Side-chain replacements in a nanobody against a thioesterase

The target was a thioesterase from Geodermatophilaceae: MPRYRMPVTHRPNRDGSAVTSRHVPYYLALEVASDAWARLLDELGDGLLSTADVAVVHTEFDFRRELFTGELDVDVEVTRVGRSSVAFAVALYQRDLLAGTGETVVAQTDEARLVSVPLSPVQRAMLESLVAA

The starting nanobody, numbered sequentially along its chain, was: QVQLVESGGGLVQPGGSLRLSCAASGFTLRDYTTYWVRQAPGKGPEWLSHMKKGSGSVKYTDSVKGRFTISRDNAKNTLYLQMNSLKPDDTAVYYCVAGERRGRFREYWGQGTQVTVSS

Computed backbone of the complex, before any changes:
């Protein structure tokens, strides 16, 4: 199960000024979580399955601790492989404390992004090789 | 016309060895990421190994690591799987697959070769 160390920092306010609070809003944590499972897909290699090929069809998160600017450690796991879909479990840690957990399900789409498309046998076999061993 | 043809399967005793070959025609294997995939009766396809296009960087699934070796002969346009220390659980049809990204990921499959490991 891969673990990614990822920075979390504020974006500037709309007027360009800096955010001074050390607290990080939950949507930045979701962004980090999304970047983490996207990185896992990219590591399958050579465009086997790209974020451009999928749409998020389900996501849920439980937030347990306040998050602060700095670094997050993110555990990512493939938990299920469906006909056209992949489910990820994500766990966010900060300073070795569990800050949140979530699940995201993505589905492969056609090039027009209008309908779901079954995973190919190689896509399925590679993804199934990652299911929680 | 893209074609992959596997050969070298057969019946072998536990602990034995086989070398599978996959001859490609209609394209250059070095330009494709290539895979060995097997399918046992009643099971889904299992990824075993792949070799990245170009440099030939390789990876293996844990159950075959140390026993199986993927290789490519660019002059013969042929992919190989050397299988050592074979076990009954290795019984399956073995497929050679070439993958490319053309907008989306595309797969070209051989017909497969049967490997049977039994006493």
């Amino acid at each position: 199960m891969p673990r990614y160390r990822m920075p979390v920092t504020h974006r500037p306010n709309r007027d360009g000024s800096a955010v001074t609070s050390r607290h990080v809003p939950y949507y930045l944590a979701l962004e980090v979580a999304s970047d983490a499972w996207a990185r896992l897909l990219d590591e399958l290699g050579d465009g086997l399955l790209s974020t451009a090929d999928v749409a998020v069809v389900h996501t849920e998160f439980d937030f347990r601790r306040e998050l602060f600017t700095g670094e997050l450690d993110v555990d990512v796991e493939v938990t299920r492989v469906g006909r056209s879909s992949v489910a990820f479990a994500v766990a966010l840690y900060q300073r070795d404390l569990l800050a949140g957990t979530g699940e995201t399900v993505v589905a492969q789409t056609d090039e027009a992004r209008l309908v779901s498309v079954p995973l190919s046998p190689v896509q399925r076999a590679m993804l199934e090789s990652l299911v929680a061993a | 016309q893209v074609q992959l043809v596997e050969s070298g399967g057969g019946l072998v005793q536990p602990g034995g060895s086989l070398r599978l070959s996959c001859a490609a025609s209609g394209f250059t294997l070095r330009d494709y990421t290539t895979y060995w995939v097997r399918q046992a009766p009643g099971k889904g396809p299992e990824w075993l190994s792949h070799m990245k296009k170009g440099s030939g960087s390789v990876k293996y699934t844990d159950s075959v690591k140390g026993r199986f070796t993927i290789s490519r002969d660019n002059a013969k346009n042929t992919l190989y799987l050397q299988m050592n220390s074979l076990k009954p659980d290795d019984t399956a049809v073995y497929y050679c697959v070439a993958g490319e990204r053309r907008g989306r990921f595309r797969e070209y499959w051989g017909q497969g070769t049967q490997v049977t490991v039994s006493s």

All structures and binding effects here were computed rather than measured, and they may be mistaken.

Swapping in K52->R/R104->M/E107->Y left the nanobody a far weaker predicted binder, with no reliable pose. In CDR3, R104 had formed a salt bridge to target D53 and hydrogen bonds to the target backbone at T109 and D110, while E107 had hydrogen-bonded to target S120 and the V122 backbone. Losing these charged groups probably mattered more than changing K52, which only grazed target D46.

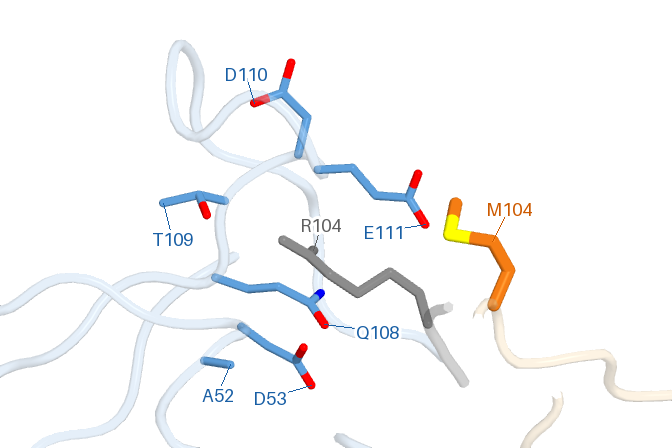
R104->M overlaid on the earlier pose near target D53, T109, D110 and E111, with the old side chain gray, the new one orange and the target blue. Here and below, any dashes link polar atoms that lie close in one sampled model; the discussion ignores those that don't recur across predictions.

The R101->A/G103->L/E107->N variant was predicted to perform far worse than the starting design, and could not be placed with confidence. CDR3 residue R101 had paired with target D53 and hydrogen-bonded to the target's G47 backbone, which alanine cannot do. E107 lost its charge too, and G103 gained bulk beside target E111, so the blame could not be divided.

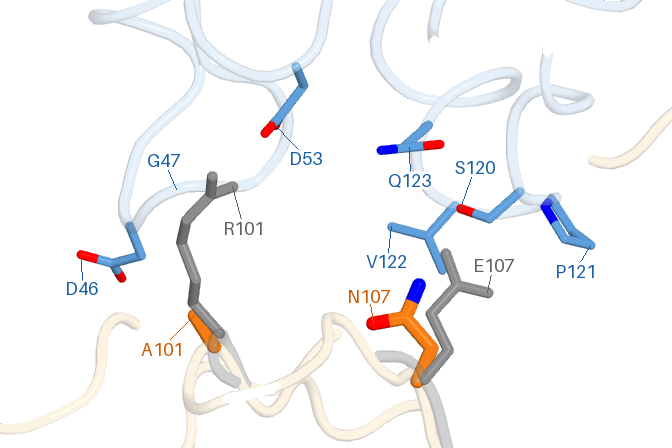
R101->A and E107->N overlaid on the earlier pose near target G47, D53, S120 and V122.

With K52->H/K59->R/R104->K in place, modelled binding was weaker than for the starting design. In CDR2, H52 gained a hydrogen bond to target D46, while R59, like the lysine, merely brushed target E43. K104 still reached the target's T109 backbone but lost the D53 salt bridge, perhaps because an amine cannot span as many partners as a guanidinium group.

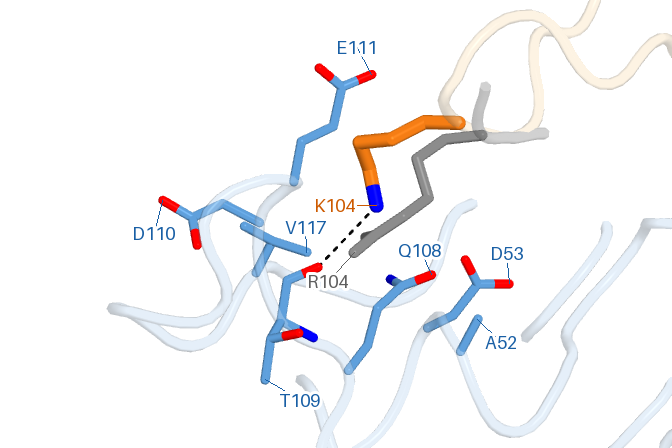
R104->K beside target D53, T109, D110 and E111.

The Y35->S variant, built from the starting design, was the stronger predicted binder and became the best design so far. This CDR1 tyrosine had rested on target V122, which serine hardly reached. The nanobody shifted, and its T33 traded a hydrogen bond to target D46 for one to the G47 backbone and packing against G47 and L48. The gain presumably came from this reseating.

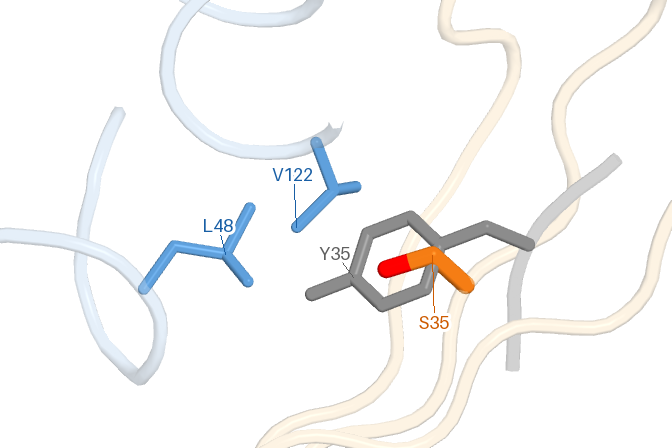
Y35->S beside target L48 and V122.

With F105->W introduced on that serine background, predicted affinity fell. The CDR3 phenylalanine had lain against target L48, V122 and Q123, whereas the larger indole left V122 and extended toward D46 and G47. The pose moved and binder T33 lost its new hold on target G47 and L48, possibly undoing the benefit of S35.

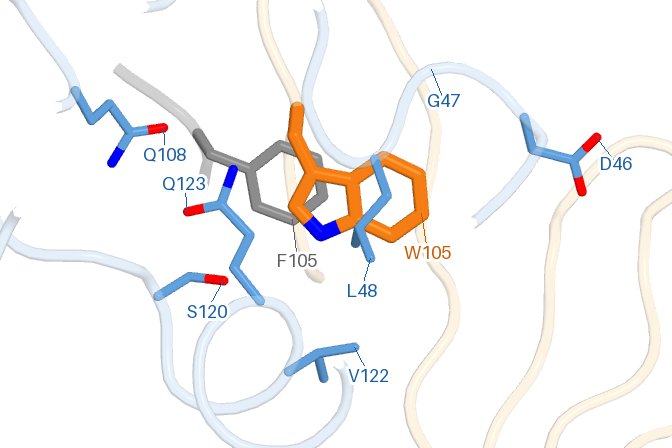
F105->W among target D46, G47, L48, V122 and Q123.

Making T33->S/R104->G/F105->Y left the binder far weaker in the prediction than the best design so far. S33 lay against target D46 instead of G47 and L48, G104 gave up the arginine's packing on target V117, and Y105 lost target V122. Binder K52 also lost a salt bridge to target D46 as the pose shifted, so the damage seemed widely spread.

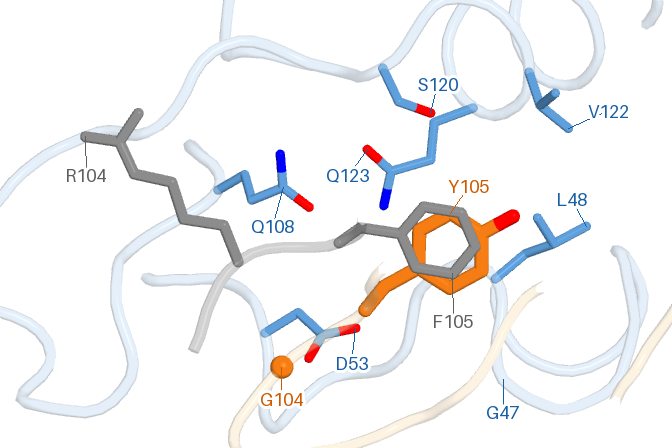
F105->Y and R104->G near target L48, D53, V122 and Q123.

Against the target, the S35->I/R104->K/F105->Y variant was computed to perform far worse than the best design so far. I35 gained packing on target P121, V122 and A125, and Y105 hydrogen-bonded to target S120. However, K104 found no lasting partner, and the shifted pose pulled binder T33 off target G47. The new contacts apparently did not repay those losses.

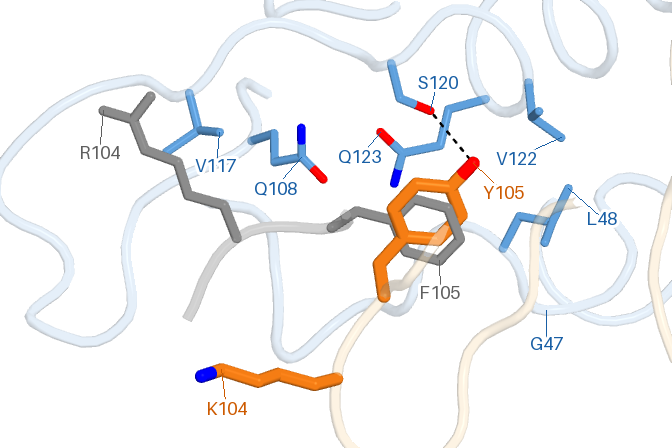
F105->Y and R104->K near target L48, V117, S120 and Q123.

With S35->Y/G56->D/F105->W in place, predicted binding was stronger, and this became the best design so far. Y35 returned to target V122, W105 covered target G47, L48 and Q123, and D56 in CDR2 made no persistent contact. Binder T33 and R101 recovered their hydrogen bonds to target D46 and the G47 backbone, respectively. Tryptophan had hurt alongside S35, so its value seemed to depend on context, plausibly on Y35 covering V122, although D56 may have contributed.

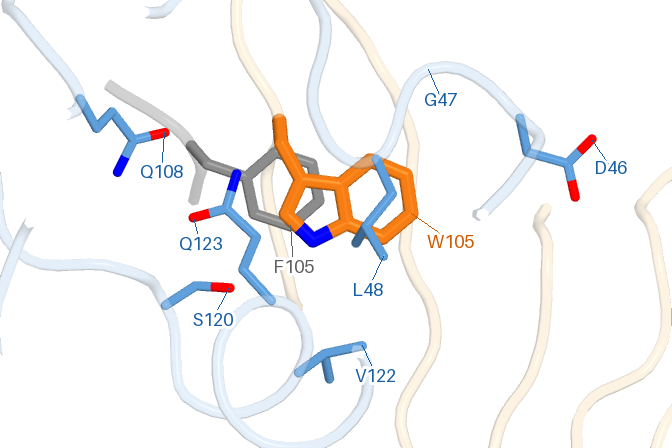
F105->W beside target G47, L48, V122 and Q123.

The V58->T variant was predicted to be neither stronger nor weaker than the best design so far, and was not kept. Neither residue at this CDR2 position engaged the target, so exchanging a methyl for a hydroxyl presumably had little to disturb.

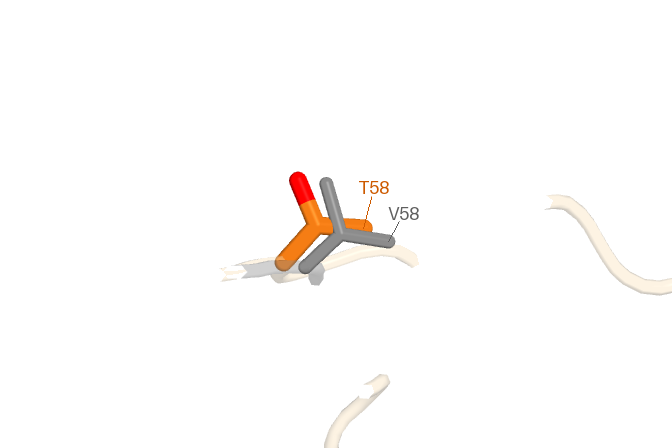
V58->T, with no target residue near enough to draw.

With Y35->K/K53->V/R104->N introduced, computed affinity fell sharply and no credible pose emerged. Binder K53 and R104 had been in only slight contact with target D46 and D110. Putting a charge where Y35 had met the hydrophobic target V122 was a likely culprit, though two positive charges near acidic target residues were also removed.

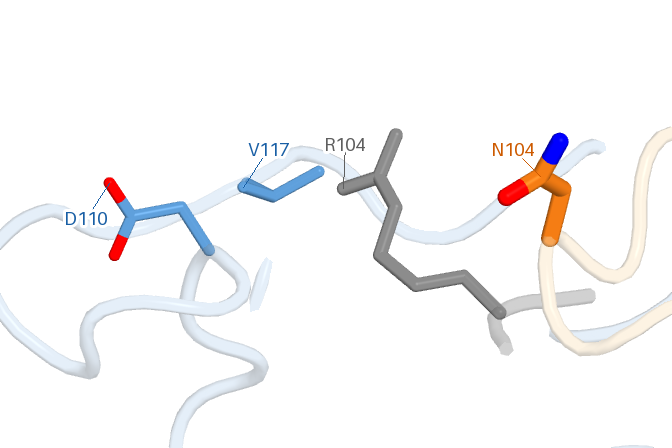
R104->N overlaid on the earlier pose near target D110 and V117.

Swapping in Y35->S/R101->L/E107->L gave a far weaker predicted binder, again without a dependable pose. Leucine could replace neither R101's bonds to target G47, S50 and D53 nor E107's to target S120 and V122. Serine at 35 had helped earlier, but now accompanied W105, a pairing that had already fared poorly.

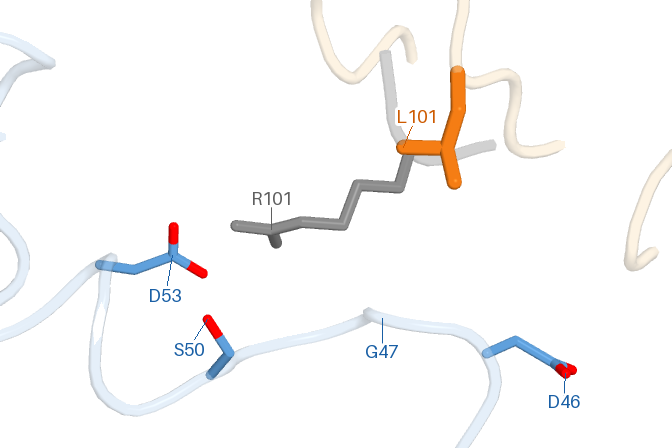
R101->L overlaid on the earlier pose near target G47, S50 and D53.

The K53->R/R101->G/E107->A variant was expected to perform far worse than the best design so far, and its placement was uncertain. Glycine and alanine removed the same polar links to target D53 and the S120–V122 stretch. Arginine at binder position 53, on the fringe of target D46, evidently could not compensate.

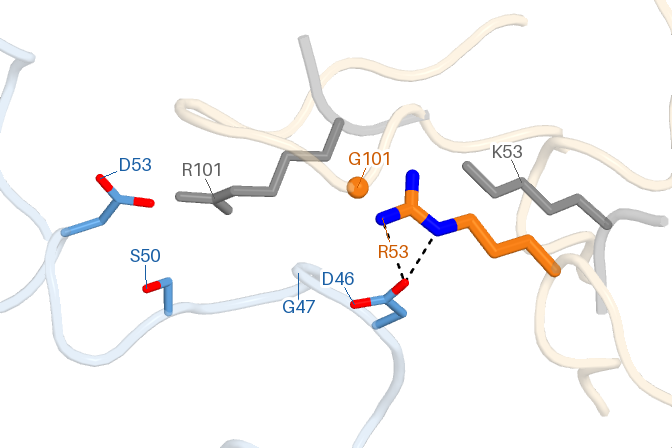
R101->G and K53->R near target D46, G47, S50 and D53.

With W105->F in place, modelled binding was weaker than for the best design so far. Phenylalanine kept target L48 and picked up V122 but gave up G47 and Q123, and new contacts from binder R104 did not make up the difference. This single replacement showed that tryptophan was preferred with Y35 and D56 present, probably for its broader coverage.

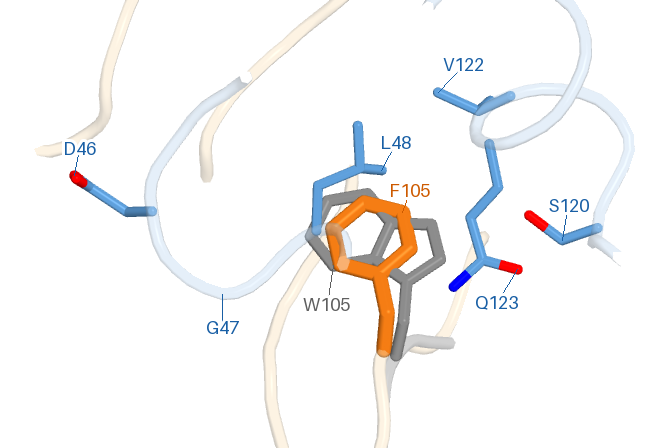
W105->F beside target G47, L48, V122 and Q123.

The Y35->F/H50->F/R101->K variant came out about level with the best design so far in predicted binding, and was not adopted. F35 still rested on target V122, F50 in CDR2 settled against target M126, and K101 kept the bonds to target D53 and the G47 backbone, though not to S50. A ring at 35 and a positive charge at 101 seemed sufficient, unless F50 masked a loss.

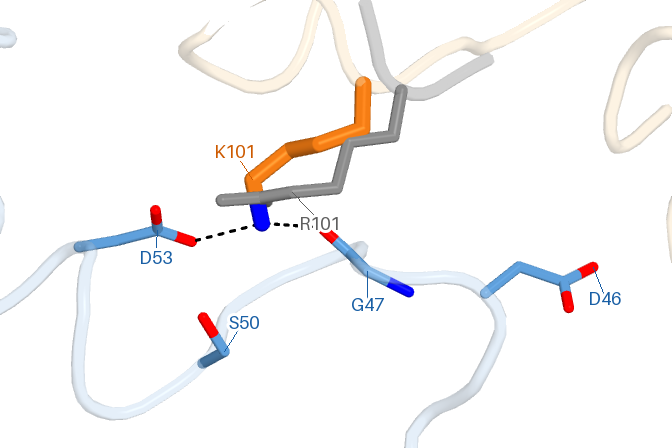
R101->K beside target G47, S50 and D53.

With Y35->L/H50->Y/W105->V introduced, predicted affinity dropped. L35 kept target V122, and Y50 reached target D46 and M126, but V105 retained only target Q123. The pose shifted, taking binder W47 off target M126 and binder V97 off target V122. Valine was probably too small to stand in for the indole, although it was not tested alone.

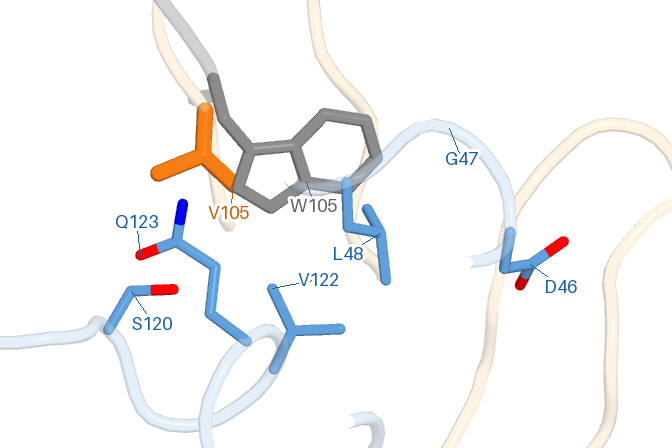
W105->V near target G47, L48 and Q123.

Making Y35->N/R104->F/E107->D left the nanobody a weaker predicted binder than the best design so far. N35 still touched target V122, F104 lay on target V117, and D107 preserved the glutamate's hydrogen bonds to target S120 and V122. The pose shifted and binder T33 left target D46 for G47 and L48, but the contacts did not clearly explain the decline.

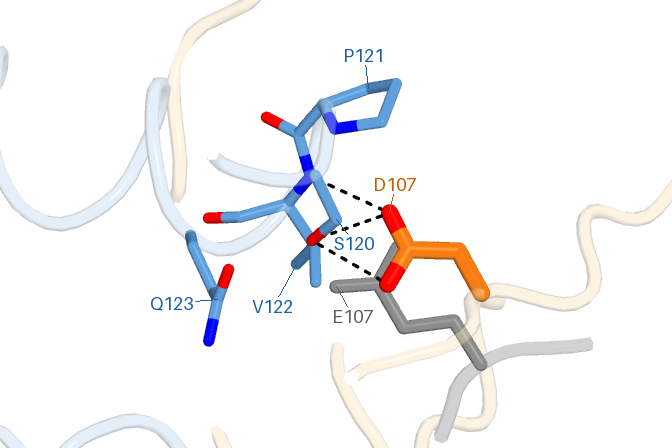
E107->D beside target S120, P121 and V122.

The E107->K variant was predicted to perform far worse than the best design so far, with no trustworthy pose. Target S120 and V122 lie at the start of a helix, where exposed backbone amides and the helix dipole favor a carboxylate. Lysine reverses the charge and cannot accept those hydrogen bonds, which probably explains why this replacement alone was so damaging.

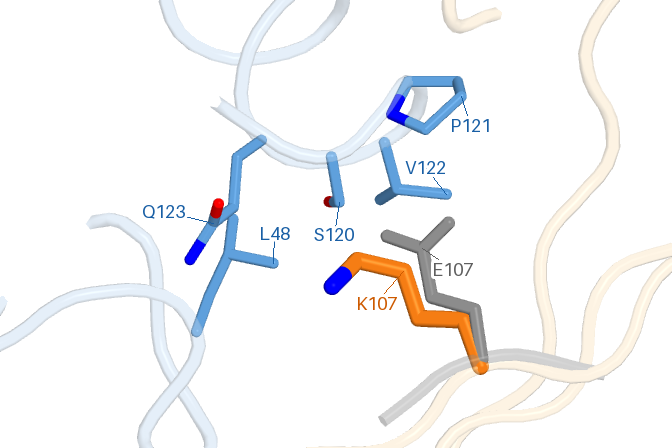
E107->K overlaid on the earlier pose near target S120, P121, V122 and Q123.

With T34->N/K52->A/S57->T in place, predicted binding was stronger than for the best design so far, and all three were kept. Positions 34 in CDR1 and 57 in CDR2 had no stable target contact before or after. A52 largely withdrew from target D46, while the backbone of binder K53 gained a hydrogen bond to it. Trimming the lysine may have let the loop approach, but no replacement was isolated.

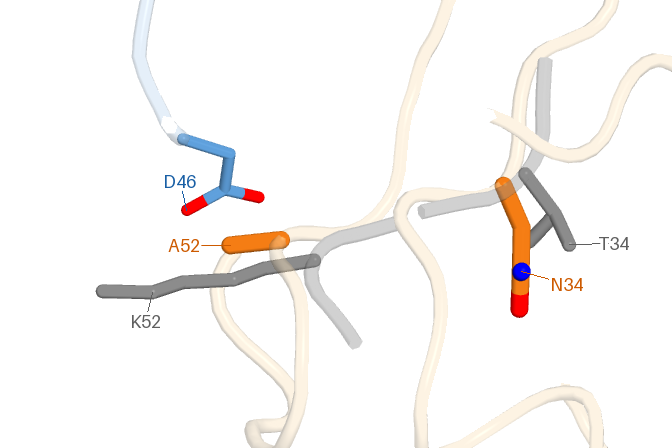
K52->A and T34->N, with target D46.

That design was the best overall. It carried T34->N/K52->A/G56->D/S57->T/F105->W and was predicted to bind far better than the start, with a confidently modelled interface.

Its sequence was: QVQLVESGGGLVQPGGSLRLSCAASGFTLRDYTNYWVRQAPGKGPEWLSHMAKGSDTVKYTDSVKGRFTISRDNAKNTLYLQMNSLKPDDTAVYYCVAGERRGRWREYWGQGTQVTVSS

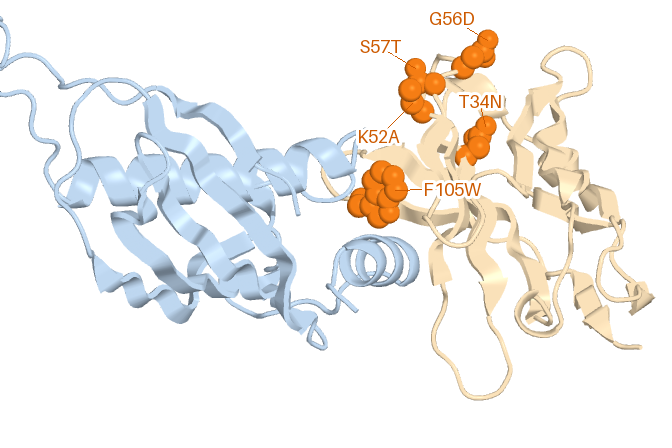
The final complex, with the target pale blue, the binder pale orange and the side chains that differ from the start as orange spheres.

Overall, the predictions favored a hydrophobic contact with the target helix, flanked by polar anchors. They favored a carboxylate at binder 107 for target S120 and the V122 backbone, a positive side chain at 101 for target D53 and the G47 backbone, and arginine at 104 toward target D53 and T109. The evidence was firmest at 107, since 101 and 104 were only changed in combinations.

Between these anchors, the best design placed tryptophan at 105 over target G47, L48 and Q123, together with an aromatic ring at 35 on target V122. Binder W47, H50, V97 and W109 completed the packing along target P121 to S129, while T33 and the K53 backbone held target D46, with a small residue at 52. The predictions argued against a positive charge at 107, against stripping the charges from 101, 104 and 107, and against choosing residues 35 and 105 independently of each other.